# Fitting a nanobody to bacteriohemerythrin

This site on bacteriohemerythrin, from an uncultured Methanospirillum species, mixes aliphatic and aromatic side chains with hydroxyl groups, glutamates and loop backbone. A binder has to cover the nonpolar atoms without leaving the polar ones cut off from both water and hydrogen-bond partners. Which side chains strike that balance?

Target sequence: MYKSSIEMPFIVWDDLYNIGVPAIDEQHKQIVSIANRMLEALMQQKATREIPFILREMGTYADTHFRTEEEYMEKAEFPGLEDHKSLHQEFREKVARFQQKLEANDPSLTAELTIFLTTWVTEHFSMIDHQYVPALKAAGLIT

Starting nanobody: EVQLVESGGGLVQAGGSLRLSCVASGINLGNYLMAWYRQPPGNERDWVATILGDVTLYADSVKGRFTVSRDNAKNTLYLQMNSLEPEDTATYYCWDLRHRIWGQGTLVTVSS

A model of the two together, with the target as the first chain:
Amino acid sequence: MYKSSIEMPFIVWDDLYNIGVPAIDEQHKQIVSIANRMLEALMQQKATREIPFILREMGTYADTHFRTEEEYMEKAEFPGLEDHKSLHQEFREKVARFQQKLEANDPSLTAELTIFLTTWVTEHFSMIDHQYVPALKAAGLIT
Amino acid sequence: EVQLVESGGGLVQAGGSLRLSCVASGINLGNYLMAWYRQPPGNERDWVATILGDVTLYADSVKGRFTVSRDNAKNTLYLQMNSLEPEDTATYYCWDLRHRIWGQGTLVTVSS
């Protein structure tokens, strides 16, 4: 068990991550929580037990969050909507592939899921989701 | 002011070994998640290895040949690369999850 220099949670929420839509911001906090749970499971050597629940939660996140985001981007007439939908579809396909690897007892699952989930959290809404913020402001959907 | 500086790259013949270093400043490495990535010439950046506490994870392409480790007394992350192949030619970067920062990279060239 590790002692010293790790602070929990592993991914710390930063107010700069907020988009300004309460539903989106709460859903972003949800996937950050899921990512932290994955990292904690690795540290506690419980990844095999936790991965089925983590994948289910990722699927629930995708079903709710992507619909919410796409609705806001559509209302704002964000020109990057179709490119953004493609990223959402890639996420869904990755979750399905991870579920197949789980069923096959594929030894690569733990590493690939960890990297995918941490990359999604750290790159998607800190860089990609902020691309639509100016359109939301221009449409009067946030301040 | 957190910085990551990679070093140890160079030219090596296939079958050879190199040890890369990533020195952190402005933070203590501790047990936080850190990773090595590589970008082959003209290609996207690929994940190589991750360390979180004592847990290590490797891409299939390097498993058994590469070892990630860290030395908190020197505030340094290492990548030991053995049995190098021409396909390992890339610029290697270290990455820190907590602060979301990349190093500037160190070039590794493996000649056939």

Numbering runs sequentially along each chain and follows no antibody scheme. All structures and binding effects here are computed predictions, not experimental findings.

At the start, the binder's CDR2 places L52 against target F10, L39, L42 and M43, V55 against target L42, and L57 against target A111 and T114. In CDR3, W95 meets target T122, L97 meets target I11, and R100 reaches target Y17 and T122. CDR1 residue N31 touches target Y2. In the framework, W47 rests on target I115, and D60 lies near the similarly charged target E112.

Every mutation is in the binder. Each mutant is made from and compared with the current lead, initially the starting nanobody.

## L29→G/R100→I

What happens with glycine in CDR1 and isoleucine in CDR3?

The mutant ranks far lower and has no reliable binding pose. L29 has no stable contact to lose, but R100 lies against target Y17 and T122 and hydrogen-bonds to Y17. Isoleucine cannot make that bond, a plausible cost, though glycine may also loosen CDR1.

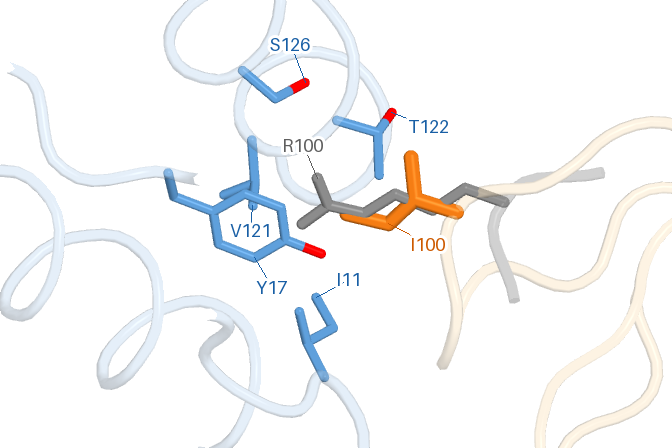
R100→I, with the old side chain gray, the new one orange, and target I11, Y17, V121, T122 and S126 blue. Dashes in these pictures mark polar contacts in a single prediction; the text counts only contacts that most of the models share.

## Y32→G/D54→S

How does removing a CDR1 ring and a CDR2 charge affect the design?

It is predicted to bind better and becomes the current lead. Neither position holds a steady contact before or after, so the contacts do not explain the gain.

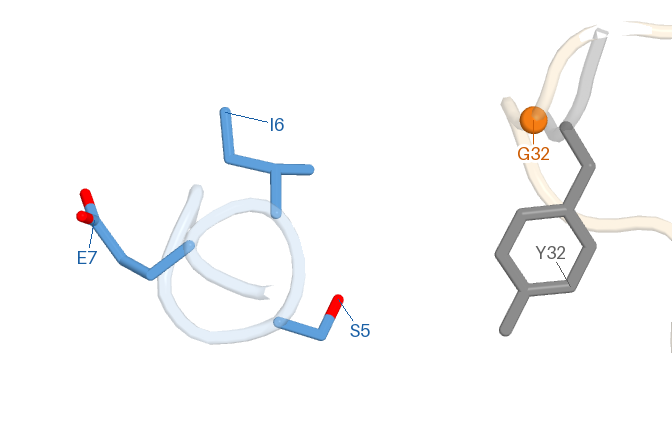
Y32→G with target S5, I6 and E7.

## L97→Q

Can glutamine stand in for this CDR3 leucine?

The modelled interface deteriorates sharply. L97 sits against target I11, whereas the mutant cannot be placed with confidence. A polar amide is probably a poor partner for that hydrocarbon side chain.

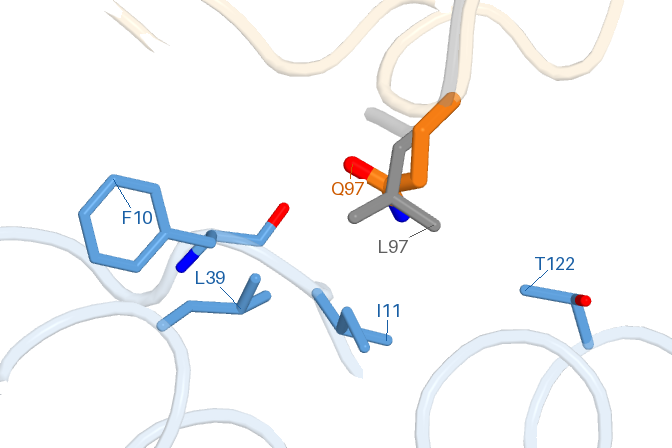
L97→Q with target F10, I11, L39 and T122.

## L57→K/R98→N

What follows from adding a charge to CDR2 and removing one from CDR3?

Predicted binding is much worse, with no dependable pose. In the current lead, L57 covers target A111 and T114, and R98 grazes target M8, F10 and V12. Burying lysine's charge or losing arginine's reach could each be responsible.

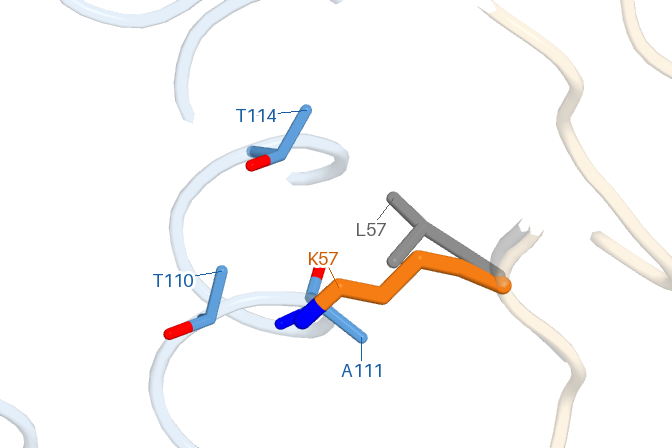
L57→K, laid onto the earlier design's pose, with target T110, A111 and T114.

## R98→K

Are arginine and lysine interchangeable here in CDR3?

Lysine ranks far lower. Of R98's light contacts with target M8, F10 and V12, only the one with F10 survives, although binder T50 gains packing against target I115. Since the charge is unchanged, arginine's length or flat guanidinium group probably matters.

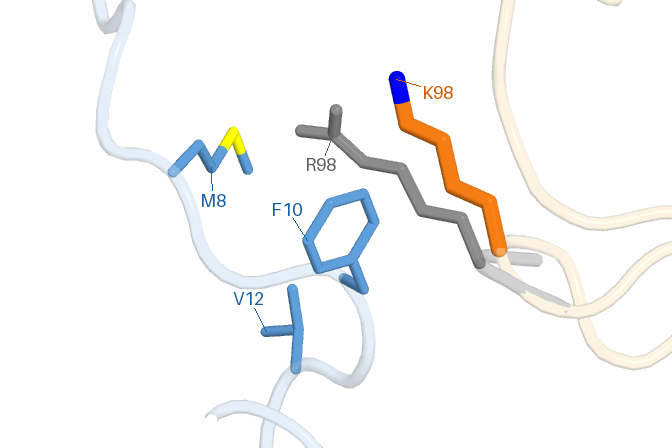
R98→K with target M8, F10 and V12.

## R100→Y

How does an aromatic ring fare at this CDR3 position?

It is predicted to impair binding severely, and the pose becomes uncertain. Tyrosine can both pack and hydrogen-bond, but its rigid ring apparently cannot reproduce the flexible arginine's fit to target Y17 and T122.

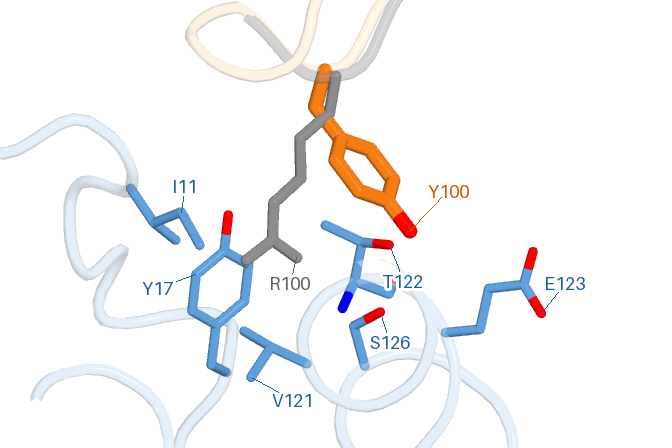
R100→Y, laid onto the earlier design's pose, with target residues including Y17, T122 and S126.

## T50→R/R100→G

What if CDR2 gains an arginine while CDR3 gives one up?

The mutant ranks far lower, with no convincing placement. Glycine removes the side chain that engages target Y17 and T122. Meanwhile, a bulky cation replaces T50, which only brushes nonpolar target I115. Either change could be costly.

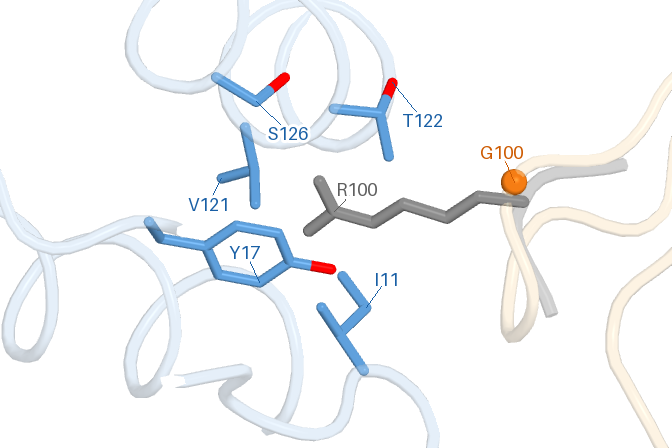
R100→G, laid onto the earlier design's pose, with target residues including Y17, V121 and T122.

## T50→S/L57→Y

What comes of shrinking one CDR2 side chain and enlarging another?

The modelled interface deteriorates greatly, leaving no trustworthy pose. Serine drops a methyl group near target I115, and tyrosine may be too large for leucine's place on target A111 and T114. Their effects cannot be separated.

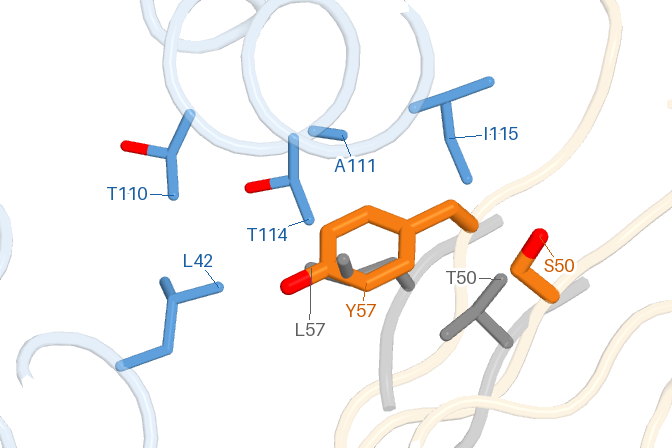
T50→S/L57→Y with target L42, T110, A111, T114 and I115.

## L52→Y/R98→F

Does the site suit new aromatic rings in CDR2 and CDR3?

This pair is predicted to bind worse. Y52 keeps target L39 and L42, loses F10 and M43, and adds M8 and a hydrogen bond to the P9 backbone. F98 replaces glancing contacts with packing against target P9, F10, I11 and L39. Target T122 now meets binder L97 instead of R100, suggesting that the new contacts come at the price of a shifted CDR3.

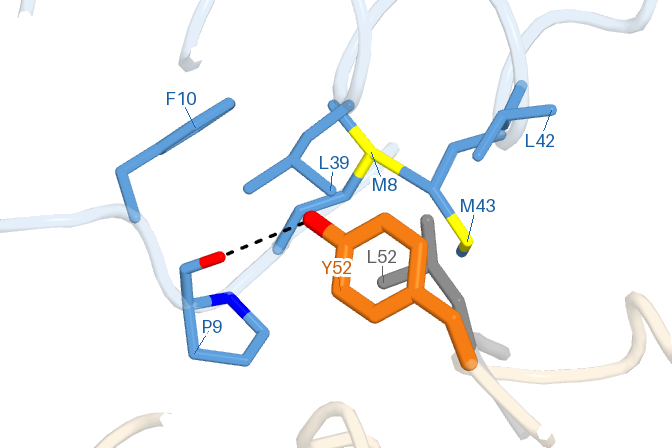
L52→Y with target M8, P9, F10, L39, L42 and M43.

## L33→F

What does phenylalanine do in place of this CDR1 leucine?

The modelled interface improves, and this mutant becomes the current lead. Both side chains rest against target L39. With no new partner involved, the broader ring may simply fill the same nonpolar space more fully.

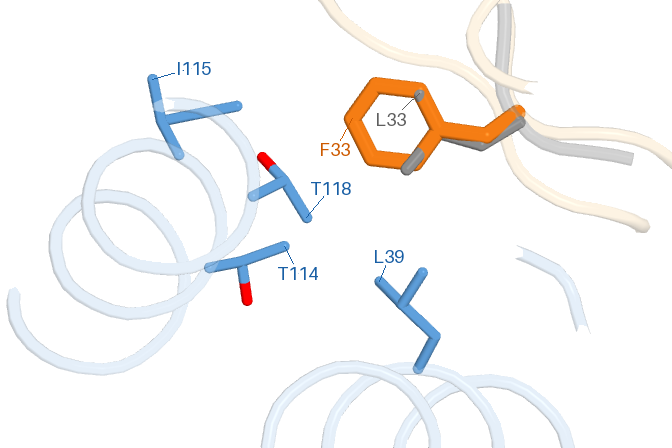
L33→F with target L39, T114, I115 and T118.

## G32→R/L52→T

How do arginine in CDR1 and threonine in CDR2 perform together?

They rank far lower. Position 32 still has no lasting contact, while T52 retains only target L42 and gives up F10, L39 and M43. Threonine seems too short to span this hydrophobic patch, though R32 may contribute too.

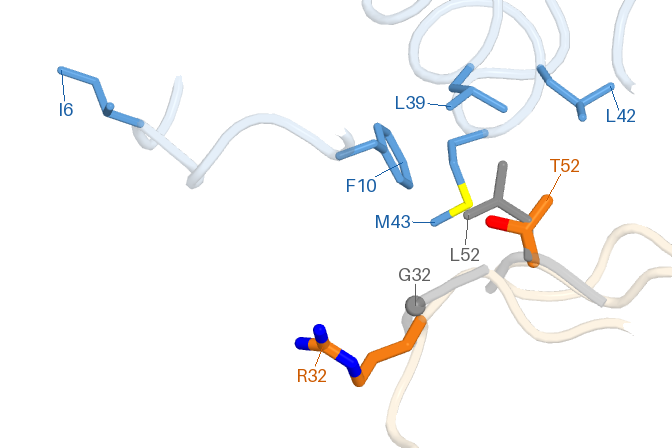
G32→R/L52→T with target I6, F10, L39, L42 and M43.

## V55→I/L57→N

What is the effect of an extra carbon and a new amide in CDR2?

Binding is predicted to be much worse, and no clear pose emerges. Isoleucine may crowd valine's contact with target L42, while asparagine brings polarity to leucine's place on target A111 and T114.

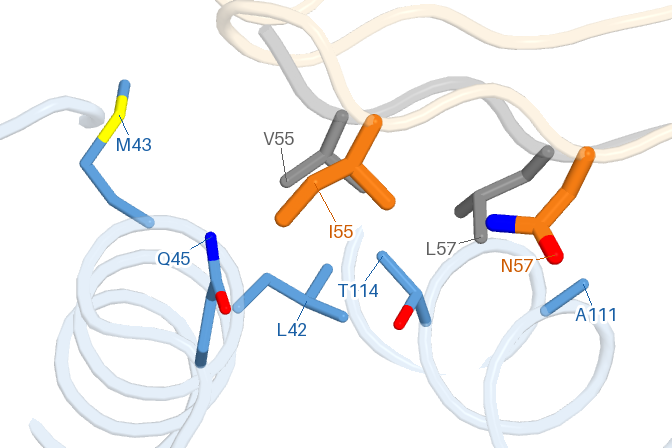
V55→I/L57→N with target L42, M43, Q45, A111 and T114.

## T50→Y/L57→R

How does CDR2 respond to two larger side chains?

The mutant ranks lower. Where T50 skims target I115, Y50 lies against target L42, A111, T114 and I115. Binder F33 gains target T114 and I115, and framework Y37 hydrogen-bonds to target T119. However, R57 keeps only target A111, losing T114. Its charge may outweigh the added contacts, but neither mutation is tested alone.

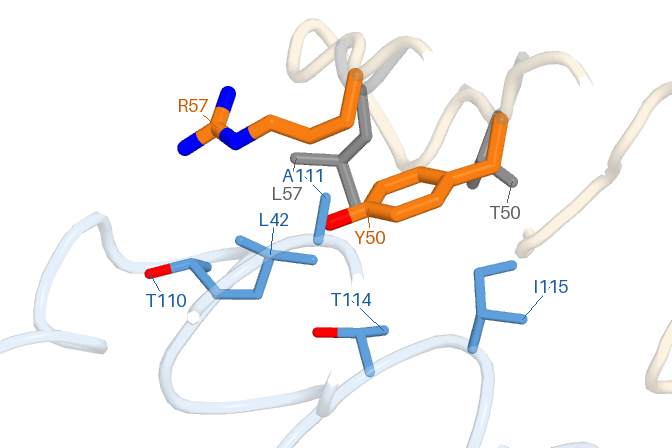
T50→Y/L57→R with target L42, T110, A111, T114 and I115.

## L52→Q/V55→T

Can polar residues of similar size replace these CDR2 side chains?

The exchange is predicted to impair binding greatly, and the binder's placement is unresolved. L52 and V55 share target L42, and L52 also covers target F10, L39 and M43. An amide and a hydroxyl would probably shed water there with little compensation.

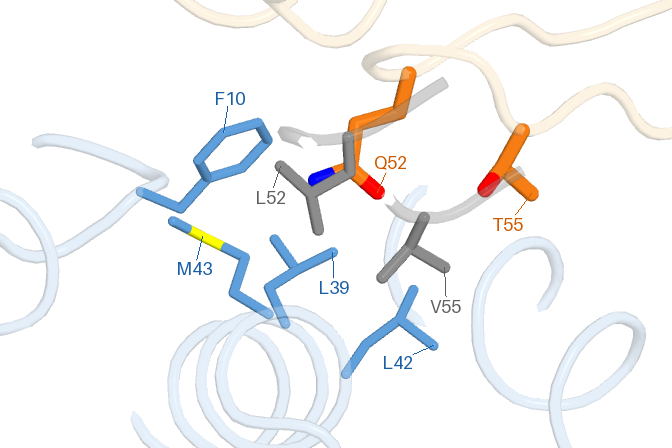
L52→Q/V55→T with target F10, L39, L42 and M43.

## G53→W/R100→E

What results from added bulk in CDR2 and a reversed charge in CDR3?

The mutant ranks far lower, without a credible pose. G53 just reaches target M43, perhaps leaving little room for tryptophan. R100 in the current lead hydrogen-bonds to target Y17 and S126, and the shorter glutamate cannot act as the same kind of donor.

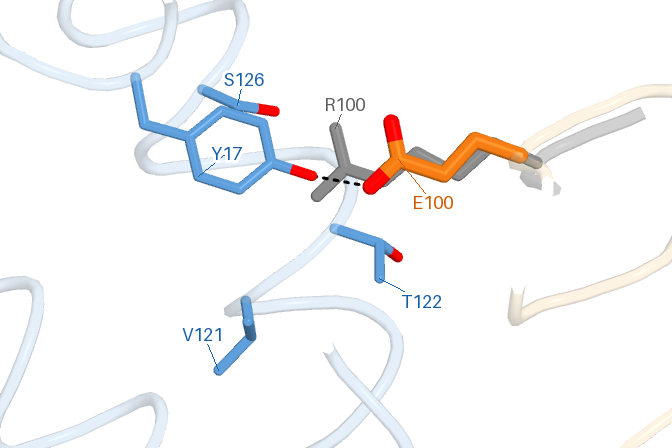
R100→E with target Y17, V121, T122 and S126.

## N28→T

Does exchanging one polar CDR1 residue for another matter?

Predicted binding is essentially unchanged, and the current lead stays. Neither side chain engages the target steadily, which fits the neutral result.

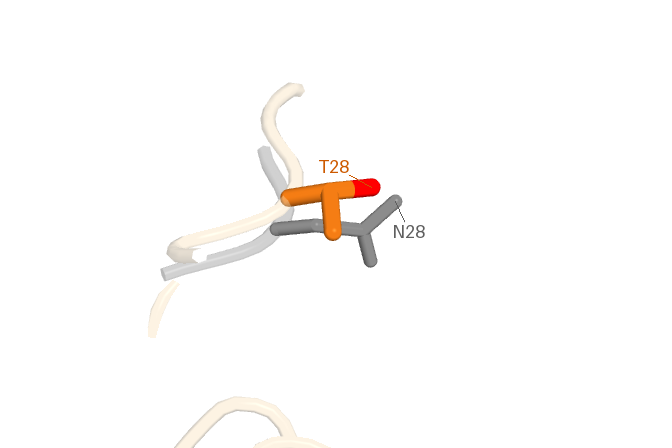
N28→T, with no target residue close enough to be drawn.

## L57→D

How does an acid fare in place of this CDR2 leucine?

The modelled interface deteriorates severely, and no reliable pose remains. Aspartate probably cannot replace leucine's nonpolar packing on target A111 and T114, and its charge would be costly to bury.

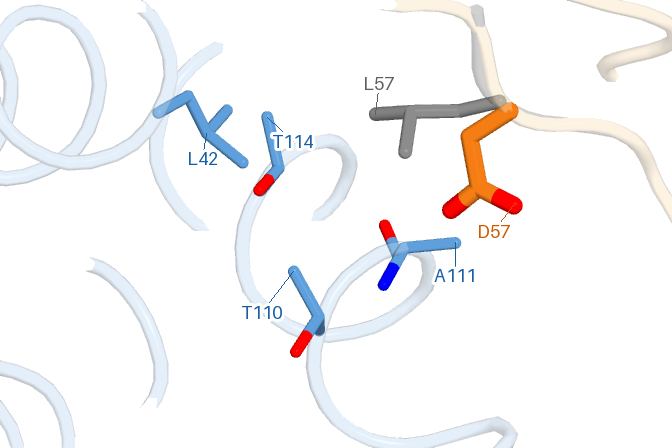
L57→D, laid onto the earlier design's pose, with target L42, T110, A111 and T114.

## N28→T/S54→D

What if threonine in CDR1 accompanies a return to aspartate in CDR2?

The pair ranks higher and becomes the current lead. Neither position has a persistent contact before or after, so the cause is unclear. Because N28→T alone is neutral, the comparison points to S54→D, at least alongside T28.

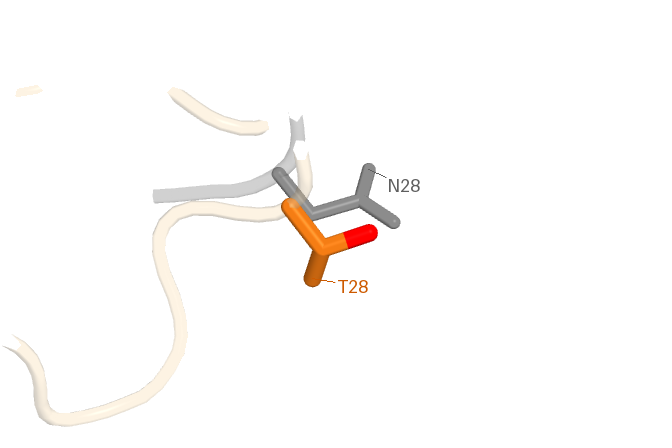
N28→T, with no target residue within drawing distance.

## What this target wants from a binder

The best design carries N28→T/Y32→G/L33→F, with position 54 back to its original aspartate. It ranks far higher than the start, and its interface is predicted with confidence.

Final sequence: EVQLVESGGGLVQAGGSLRLSCVASGITLGNGFMAWYRQPPGNERDWVATILGDVTLYADSVKGRFTVSRDNAKNTLYLQMNSLEPEDTATYYCWDLRHRIWGQGTLVTVSS

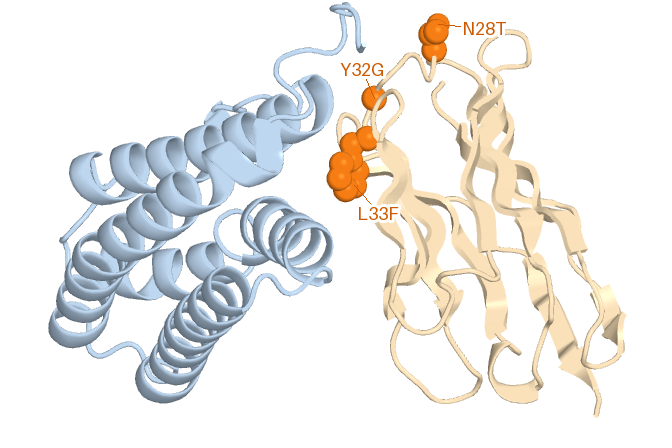
The final complex, with the target pale blue, the binder pale orange and side chains that differ from the start as orange spheres.

The predictions favor a nonpolar core of medium-sized binder side chains: L52 on target F10, L39, L42 and M43, V55 on target L42, L57 on target A111 and T114, and L97 on target I11. Aromatic residues complete it, with F33 on target L39 and W47 on target A111 and I115.

They also favor two CDR3 arginines. In the final model, R98 hydrogen-bonds to the backbone of target E7 and P9. R100 hydrogen-bonds to target Y17 and S126 while packing against Y17 and T122. Binder T28, G32 and D54 are retained without steady contacts, and the like-charge pairing of binder D60 with target E112 remains untested.

The predictions disfavor polar or charged replacements for the core leucines, and every tested replacement of either arginine, even lysine at 98. Mutants with tyrosine at 52 or 57 also rank lower, though each carries a second mutation. Overall, the models favor keeping these anchors and adjusting the residues around them.